Interviewer: How does a nanobody grip a surface that mixes greasy side chains, polar amides and the backbone of a strand? That is the problem posed by this site on a K Homology domain-containing protein from the DPANN group.

The target sequence, possibly a single domain, is: MQQKYLISETIKISPKRIGNLIGKQGVFKKNLEEKLNAKLTINSKEGTILCLLNDYDAYQKLNNIIIAISRGFSNKDVFLLLKPDFICSIIKLGNNKKTNIRQKSRIIGEKGKIKKSLERLCSVKISIYGKTICLIGKNKDMFLCQSAINNLLKGVKHNIALEILKKRKQEEKHNQENQ

The starting nanobody is: QVQLQESGGGLVQAGGSLTLSCAVSGLPFSDLATGWFRQAPGKEREFVAAISWDGSFTYYTDSVKGRFTISRDNAKNTVFLQMNSLKPEDTAVYYCAASRVFWLNPNFWGKGFDYWGQGTQVTVSS

Computed backbone of the complex, before any changes:
Amino acid sequence: MQQKYLISETIKISPKRIGNLIGKQGVFKKNLEEKLNAKLTINSKEGTILCLLNDYDAYQKLNNIIIAISRGFSNKDVFLLLKPDFICSIIKLGNNKKTNIRQKSRIIGEKGKIKKSLERLCSVKISIYGKTICLIGKNKDMFLCQSAINNLLKGVKHNIALEILKKRKQEEKHNQENQ
Amino acid sequence: QVQLQESGGGLVQAGGSLTLSCAVSGLPFSDLATGWFRQAPGKEREFVAAISWDGSFTYYTDSVKGRFTISRDNAKNTVFLQMNSLKPEDTAVYYCAASRVFWLNPNFWGKGFDYWGQGTQVTVSS
Repeated sequence: MQQKYLISETIKISPKRIGNLIGKQGVFKKNLEEKLNAKLTINSKEGTILCLLNDYDAYQKLNNIIIAISRGFSNKDVFLLLKPDFICSIIKLGNNKKTNIRQKSRIIGEKGKIKKSLERLCSVKISIYGKTICLIGKNKDMFLCQSAINNLLKGVKHNIALEILKKRKQEEKHNQENQ
Repeated sequence: QVQLQESGGGLVQAGGSLTLSCAVSGLPFSDLATGWFRQAPGKEREFVAAISWDGSFTYYTDSVKGRFTISRDNAKNTVFLQMNSLKPEDTAVYYCAASRVFWLNPNFWGKGFDYWGQGTQVTVSS
């Protein structure tokens, strides 16, 4: 080994999503290694990644990126997590299959219209995968989006939930301009 | 209604150990991320540890890493905090918390939890 690393950690990844982490001809994995000054050794059978790095901030970003890929995000969207102030959160959906399907349908909407509206209004990226909704965005945007998603999951009509979201977004925009 | 009930607090000498438990009812526990917070007298409530709904992700504040272990038993609807090598600065009221949302950034864990217990006192004497 010609390069010394201060940090050695193992991160779990969904085996179904390992291909997305590697990318076509290993390009995405190589890009992550270069951007984070890291070496990633993937164990596809165990669904684990040995991560060698020199910076704990880089490790935190790598961990979040791997989790976001595991929760259905594309390689393009997870690169946002390299930027300052971008964060990731996961909302658990119910284990009951009928409830889960209904909940996902309410968040996606006809032809994806509700999901697209949430992404646009909140400036977040949303991935609905399995029994989770995963979000990528900036701090304040994430709380707004999570509030709207919670309202939709409680059964609030979509036009009302989006109206509440629009009002809160306008109020935050006004407050920032006055600062 | 979601209810969280902590137990296991008490008085312990420095270097000792305690296990806190939190029973959760009112929502399917397997849908909830859970965590522990603490508040010392005159200080703001601070994050201690969090665990995702299936236990696959855990996070700790730096001051407890290596000494505290968060775990959960979904069959018993209970989250635990094993506290080892206790120090006087660990003295606080410890709160159990739960949410359907699990944050991957520790700066937001205090704002990310919707349900709270009433707290249990932990006192570490020198």

Numbering runs sequentially along each chain, with no antibody scheme. What touches what?

Designer: The structures are computed, and every verdict on binding is a prediction from the modelled interface, with nothing measured. In the binder's CDR3, R100, F102 and L104 form backbone hydrogen bonds with target strand residues K92, I90 and C88, while W103 and F108 cover a patch around target I87. In CDR2, W53 rests against target I90 and F57 against target I67. In CDR1, S30 hydrogen-bonds to target N95, and D31 forms a salt bridge with target K92. Each design is compared with its parent, the best so far, and all swaps are in the binder.

Interviewer: What happens with F57M/R100D?

Designer: The modelled interface deteriorates, and the parent stays. F57 lies against target I67 and R100 bonds to the backbone of target K92, but the variant has no reliable pose to compare. Either the lost ring or the reversed charge could be responsible.

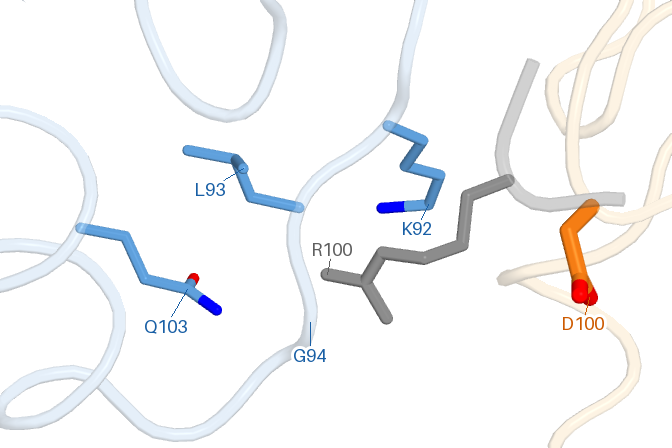
R100D near target K92, L93, G94 and Q103, with the old side chain gray, the new one orange and target residues blue. Throughout, dashed lines are the polar contacts of just the one model drawn; the discussion ignores those that don't recur across predictions.

Interviewer: And D31S/R100W?

Designer: The modelled interface holds level, so neither swap is kept. Serine gives up the salt bridge to target K92, and W100 only grazes the strand where arginine made a backbone bond. Those links seem dispensable here, unless the swaps offset each other.

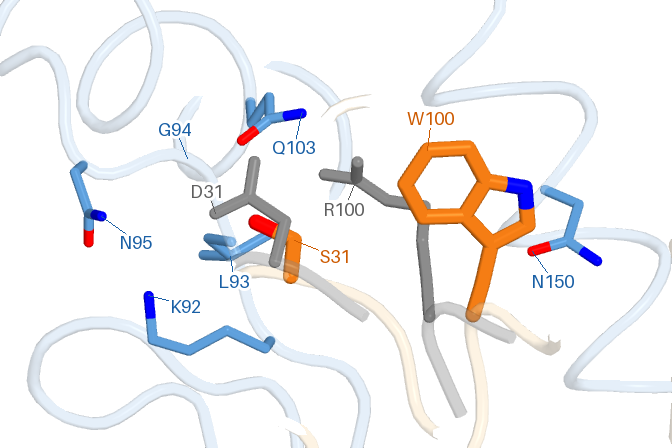
D31S/R100W beside target K92, L93, G94 and N95.

Interviewer: What about V101T?

Designer: It improves the modelled interface and gives a new parent. Threonine has nearly valine's shape, so it keeps the CDR3 contacts with target I91 and Q146, and it adds a hydrogen bond to Q146. A hydroxyl plausibly suits this half-polar spot better than a methyl.

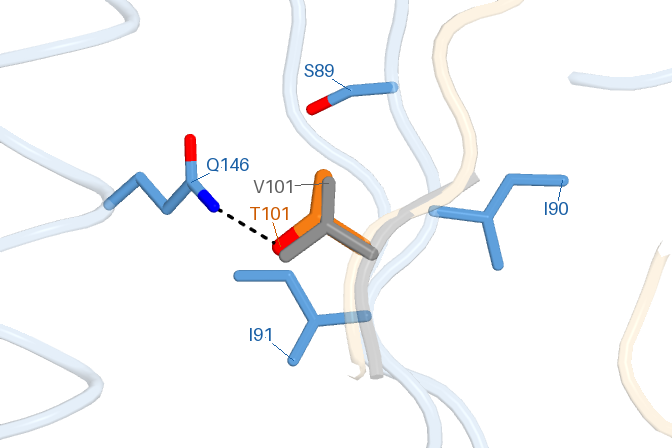
V101T with target S89, I90, I91 and Q146.

Interviewer: How does A33G/K111F fare?

Designer: The modelled interface deteriorates, and both swaps are dropped. CDR1 position 33 has no stable target contact either way, and F111 leans against target F143 as lysine does. A hydrogen bond from binder R100 to target K92's backbone disappears, but others form, so the contacts give no clear explanation.

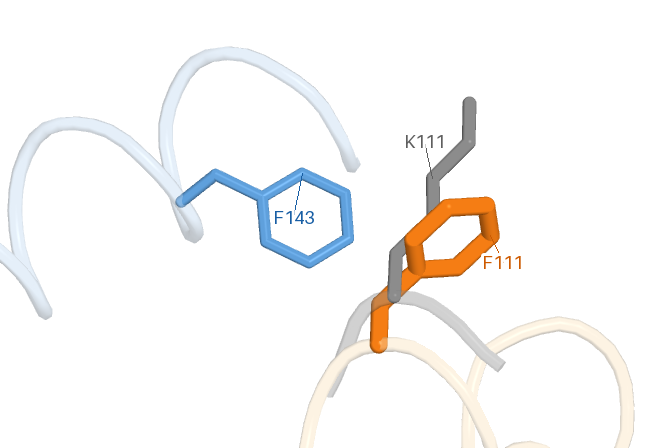
K111F beside target F143.

Interviewer: What comes of S99G/W103Y?

Designer: A large improvement in the modelled interface, and both CDR3 swaps carry forward. S99 only brushes target Q146, and glycine makes no lasting contact. Y103 keeps target I87, S89 and F143 but leaves M142 and Q146, while binder L104 gains a backbone hydrogen bond to target N64. A smaller ring or a more flexible backbone may let the loop settle, though their effects cannot be separated.

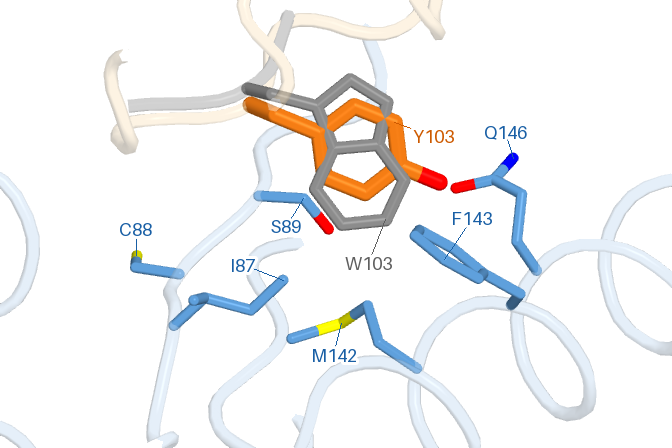
W103Y among target I87, S89, M142, F143 and Q146.

Interviewer: And A33G/K111F on this parent?

Designer: Here the modelled interface deteriorates sharply, so the parent stands. Position 33 still makes no firm contact, position 111 still meets target F143, and binder Y103 even gains a hydrogen bond to target Q146. The contacts do not explain the loss.

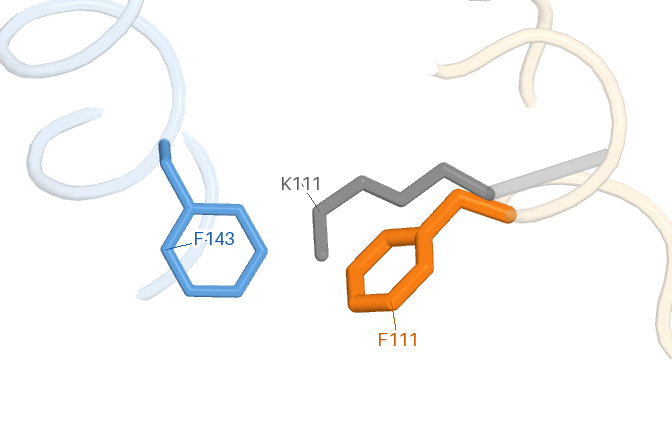
K111F and target F143.

Interviewer: What does W53Y/R100D/L104K do?

Designer: The modelled interface deteriorates badly, and nothing is kept. In the parent, W53 covers target I90, K92 and T132, R100 pairs with the strand, and L104 nestles against target I67, C88 and I90. The variant has no dependable pose. A charge in leucine's greasy niche is a reasonable suspect, but any of the swaps could contribute.

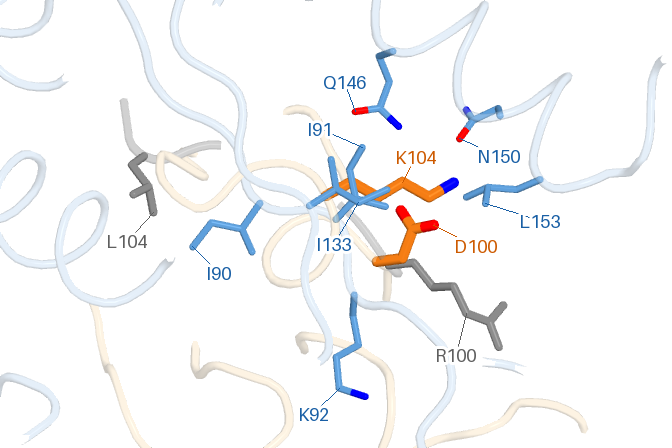
R100D/L104K laid onto the parent's pose, with target I90, I91, K92 and Q146.

Interviewer: How about F108P?

Designer: It is discarded, as the modelled interface deteriorates steeply. The CDR3 phenylalanine spans target I87, N139 and F143, whereas proline holds none of them, and binder L104 loses its links to target N64 and I90. Proline probably both uncovers the patch and constrains the loop.

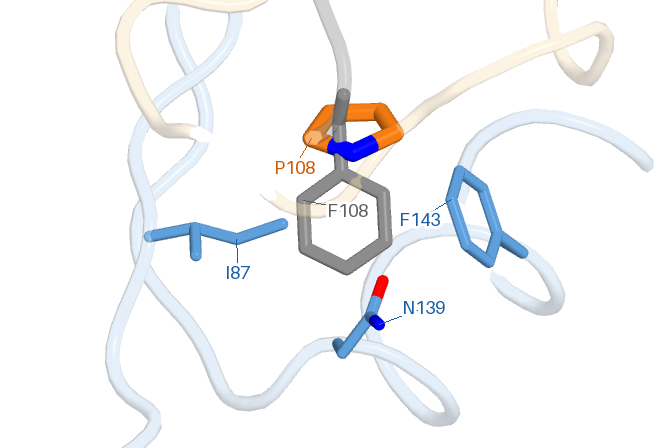
F108P with target I87, N139 and F143.

Interviewer: What follows from S30T?

Designer: The modelled interface is essentially unchanged, and serine stays. Both residues hydrogen-bond from CDR1 to target N95, and the extra methyl appears to add nothing.

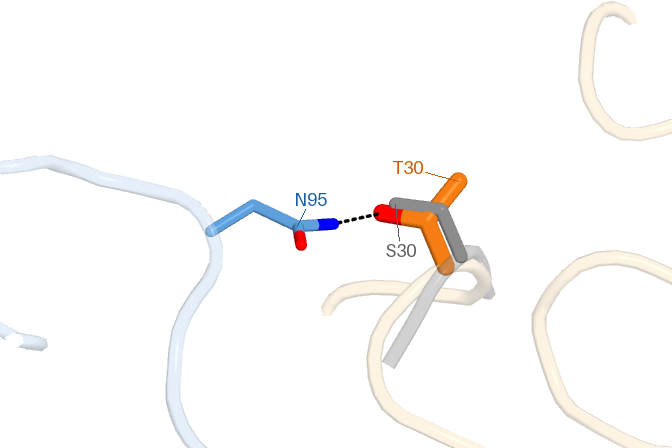
S30T beside target N95.

Interviewer: And Y103I?

Designer: The modelled interface neither improves nor deteriorates, so tyrosine remains. Isoleucine keeps target S89 and F143 but loses I87. Binder T101 lets go of target Q146, while binder Y59 gains a hydrogen bond to target N64. Position 103 apparently accepts hydrophobic bulk without a ring.

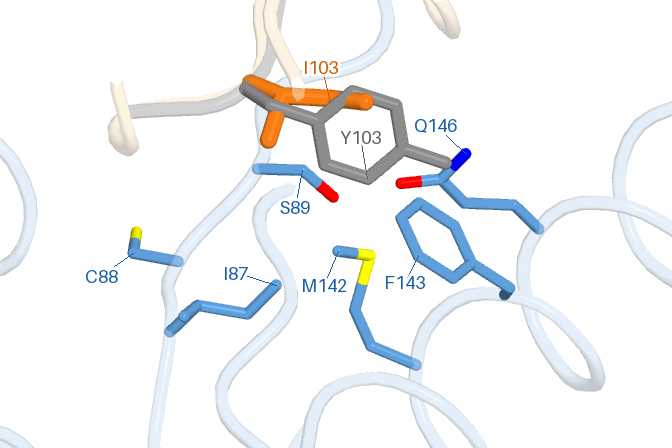
Y103I with target I87, S89, F143 and Q146.

Interviewer: What is the result of F102Y?

Designer: The modelled interface deteriorates, and phenylalanine is retained. Tyrosine preserves the backbone bond to target I90 and adds side-chain contact with it, but neighbouring binder Y103 loses target I87. The hydroxyl may nudge the loop, although that is uncertain.

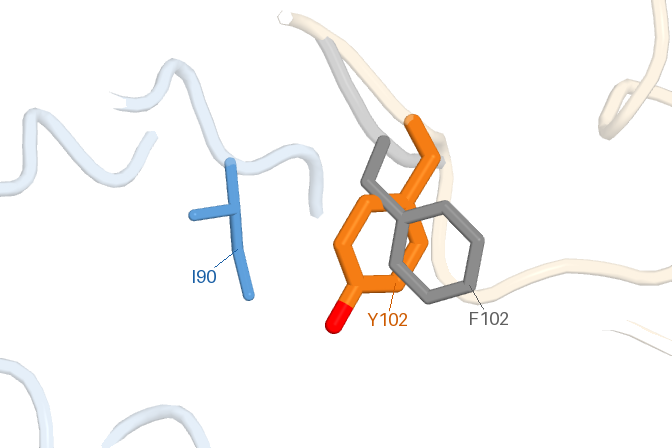
F102Y beside target I90.

Interviewer: Where does A33G/T34M/F108Y lead?

Designer: To a new parent, because the modelled interface improves. Y108 keeps phenylalanine's coverage of target I87, N139 and F143 and adds a hydrogen bond to N139, so a hydroxyl seems suited to the patch's polar rim. CDR1 positions 33 and 34 have no stable target contact before or after, yet could shape their loop, so tyrosine cannot take sole credit. A33G is evidently tolerable in this company, which casts suspicion on K111F in the earlier pairs.

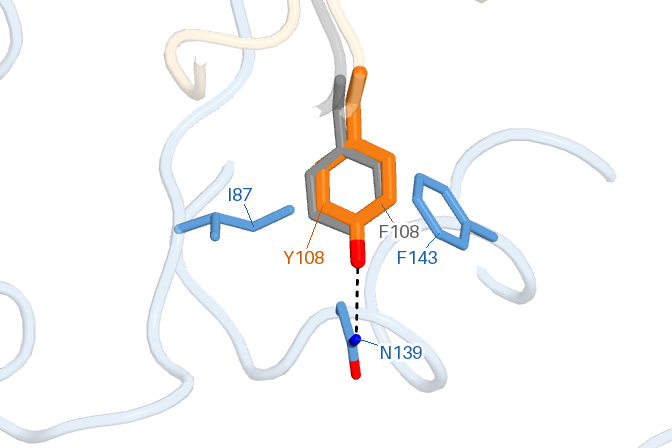
F108Y against target I87, N139 and F143.

Interviewer: What about S30R/R100K/F102S?

Designer: With these the modelled interface deteriorates, and none carries forward. R30 loses serine's hydrogen bonds to target N95 and only skims target K92, a like charge. K100 and S102 keep their backbone bonds to target K92 and I90. Strand pairing alone seems insufficient, and the cost could lie in CDR1 or in the changed CDR3 side chains.

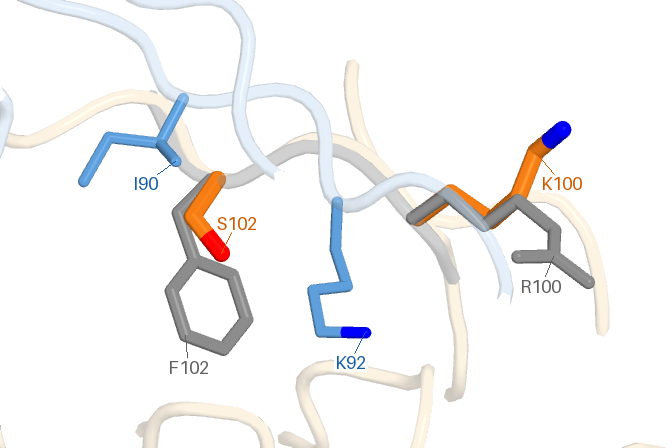
R100K/F102S with target I90 and K92.

Interviewer: How does F57L/W109L turn out?

Designer: The modelled interface improves, and this design becomes the parent. In CDR2, leucine keeps target I67 but gives up phenylalanine's contact with I90. CDR3 position 109 has no lasting target contact as either residue. Binder T101 regains target I91 and Q146, while binder D31 shifts from target G94 and N95 toward K92. Less bulk may ease the fit, but neither swap is isolated.

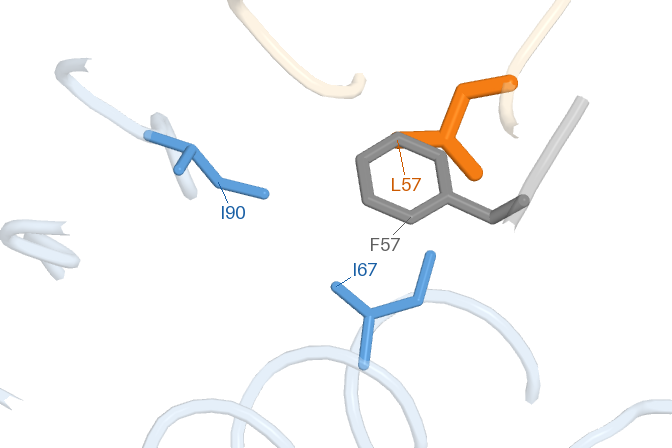
F57L with target I67 and I90.

Interviewer: And L104K by itself?

Designer: The modelled interface deteriorates severely, with no trustworthy pose, so leucine stays. It sits among target N64, I67, C88 and I90, and its backbone bonds to N64 and C88. Lysine would probably have to shed water from its charge in a largely nonpolar niche. This swap alone could account for the outcome of W53Y/R100D/L104K.

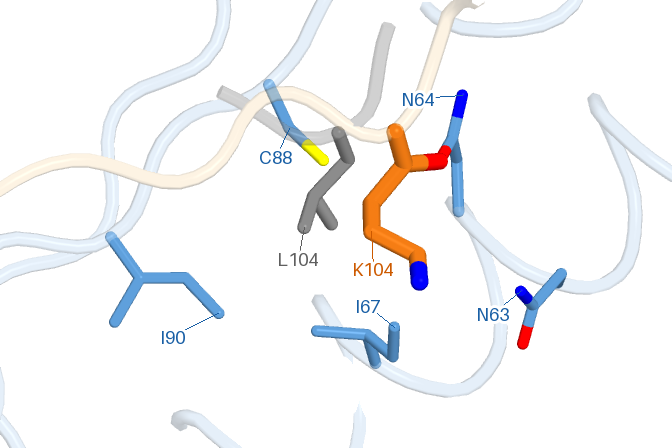
L104K among target N64, I67, C88 and I90.

Interviewer: What does Y103R bring?

Designer: A large deterioration of the modelled interface, leaving the parent in place. Tyrosine here touches target I87, S89, M142, F143 and Q146 and hydrogen-bonds to Q146. Arginine bonds to S89 and Q146 and keeps M142, but abandons I87 and F143. Binder Y108 also loses target F143 and its bond to N139. Since isoleucine is tolerated, nonpolar coverage likely matters more here than extra hydrogen bonds.

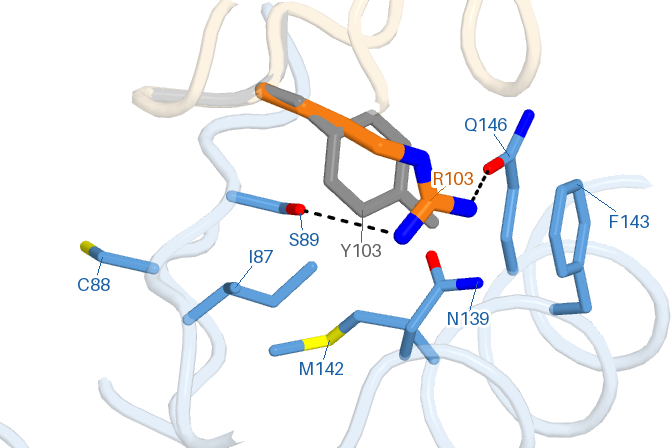
Y103R with target I87, S89, M142, F143 and Q146.

Interviewer: And D31N/L57A?

Designer: The modelled interface deteriorates, so the pair is set aside. N31 trades the salt bridge with target K92 for hydrogen bonds to K92 and N95. Alanine hardly reaches target I67, where leucine sits snugly, and binder Y103 loses target Q146. Because the design with D31S holds level, the shortened side chain at 57 is the likelier cause, though unproven.

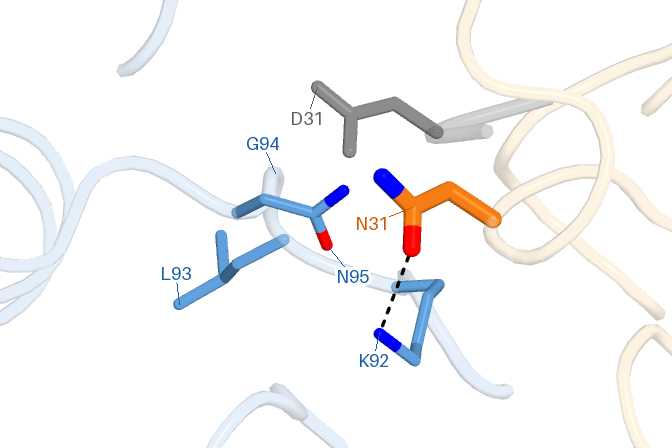
D31N near target K92, L93, G94 and N95.

Interviewer: What happens with S30G/D31V?

Designer: The modelled interface stays about the same, and the parent is kept. Glycine loses the hydrogen bond to target N95, and valine touches target K92 without a salt bridge, while binder R100 picks up target L153. These polar CDR1 contacts again appear replaceable.

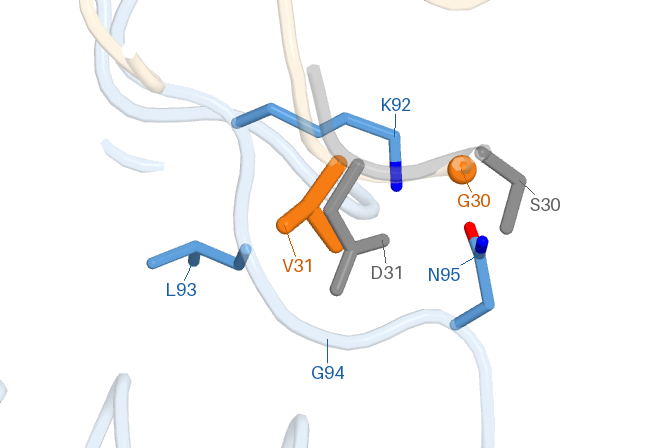
S30G/D31V beside target K92, L93, G94 and N95.

Interviewer: Which design is best overall?

Designer: The one carrying A33G/T34M/F57L/S99G/V101T/W103Y/F108Y/W109L. Its modelled interface is greatly improved over the start and is predicted with confidence.

Its sequence is: QVQLQESGGGLVQAGGSLTLSCAVSGLPFSDLGMGWFRQAPGKEREFVAAISWDGSLTYYTDSVKGRFTISRDNAKNTVFLQMNSLKPEDTAVYYCAAGRTFYLNPNYLGKGFDYWGQGTQVTVSS

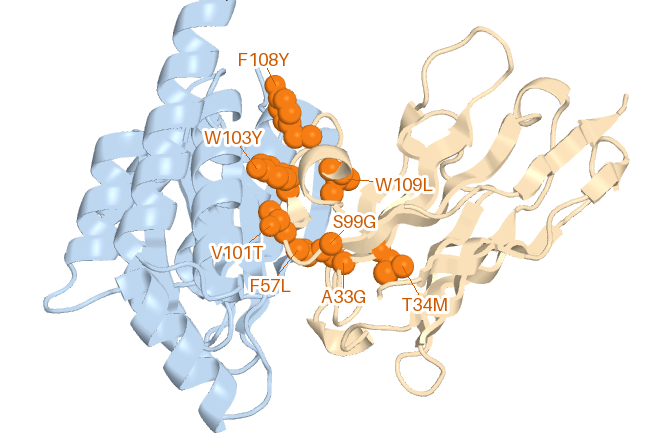
The whole final complex, with the target pale blue, the binder pale orange and side chains that differ from the start as orange spheres.

Interviewer: So what does this target want from a binder?

Designer: The predictions favor a CDR3 that pairs its backbone with target C88, I90 and K92 and covers the nonpolar surfaces alongside. At binder position 104 they favor leucine, against target I67 and I90. Position 103 needs uncharged bulk over target F143, with tyrosine and isoleucine comparable. Position 108 suits an aromatic ring over target I87 and F143, with tyrosine also bonding to N139. Threonine is preferred to valine at 101, beside target Q146, although its hydrogen bond comes and goes. Phenylalanine is the best-supported choice at 102.

In CDR2, the best design keeps W53 over target I90, K92 and T132, and leucine at 57 to reach target I67. Binder positions 30 and 31 look more forgiving.

The predictions argue against lysine at 104, arginine at 103, proline at 108 and tyrosine at 102. Aspartate at 100, phenylalanine at 111 and alanine at 57 are also suspect, though they appear only alongside other swaps. Overall, the models favor polar groups that meet a target amide while leaving the hydrophobic packing intact.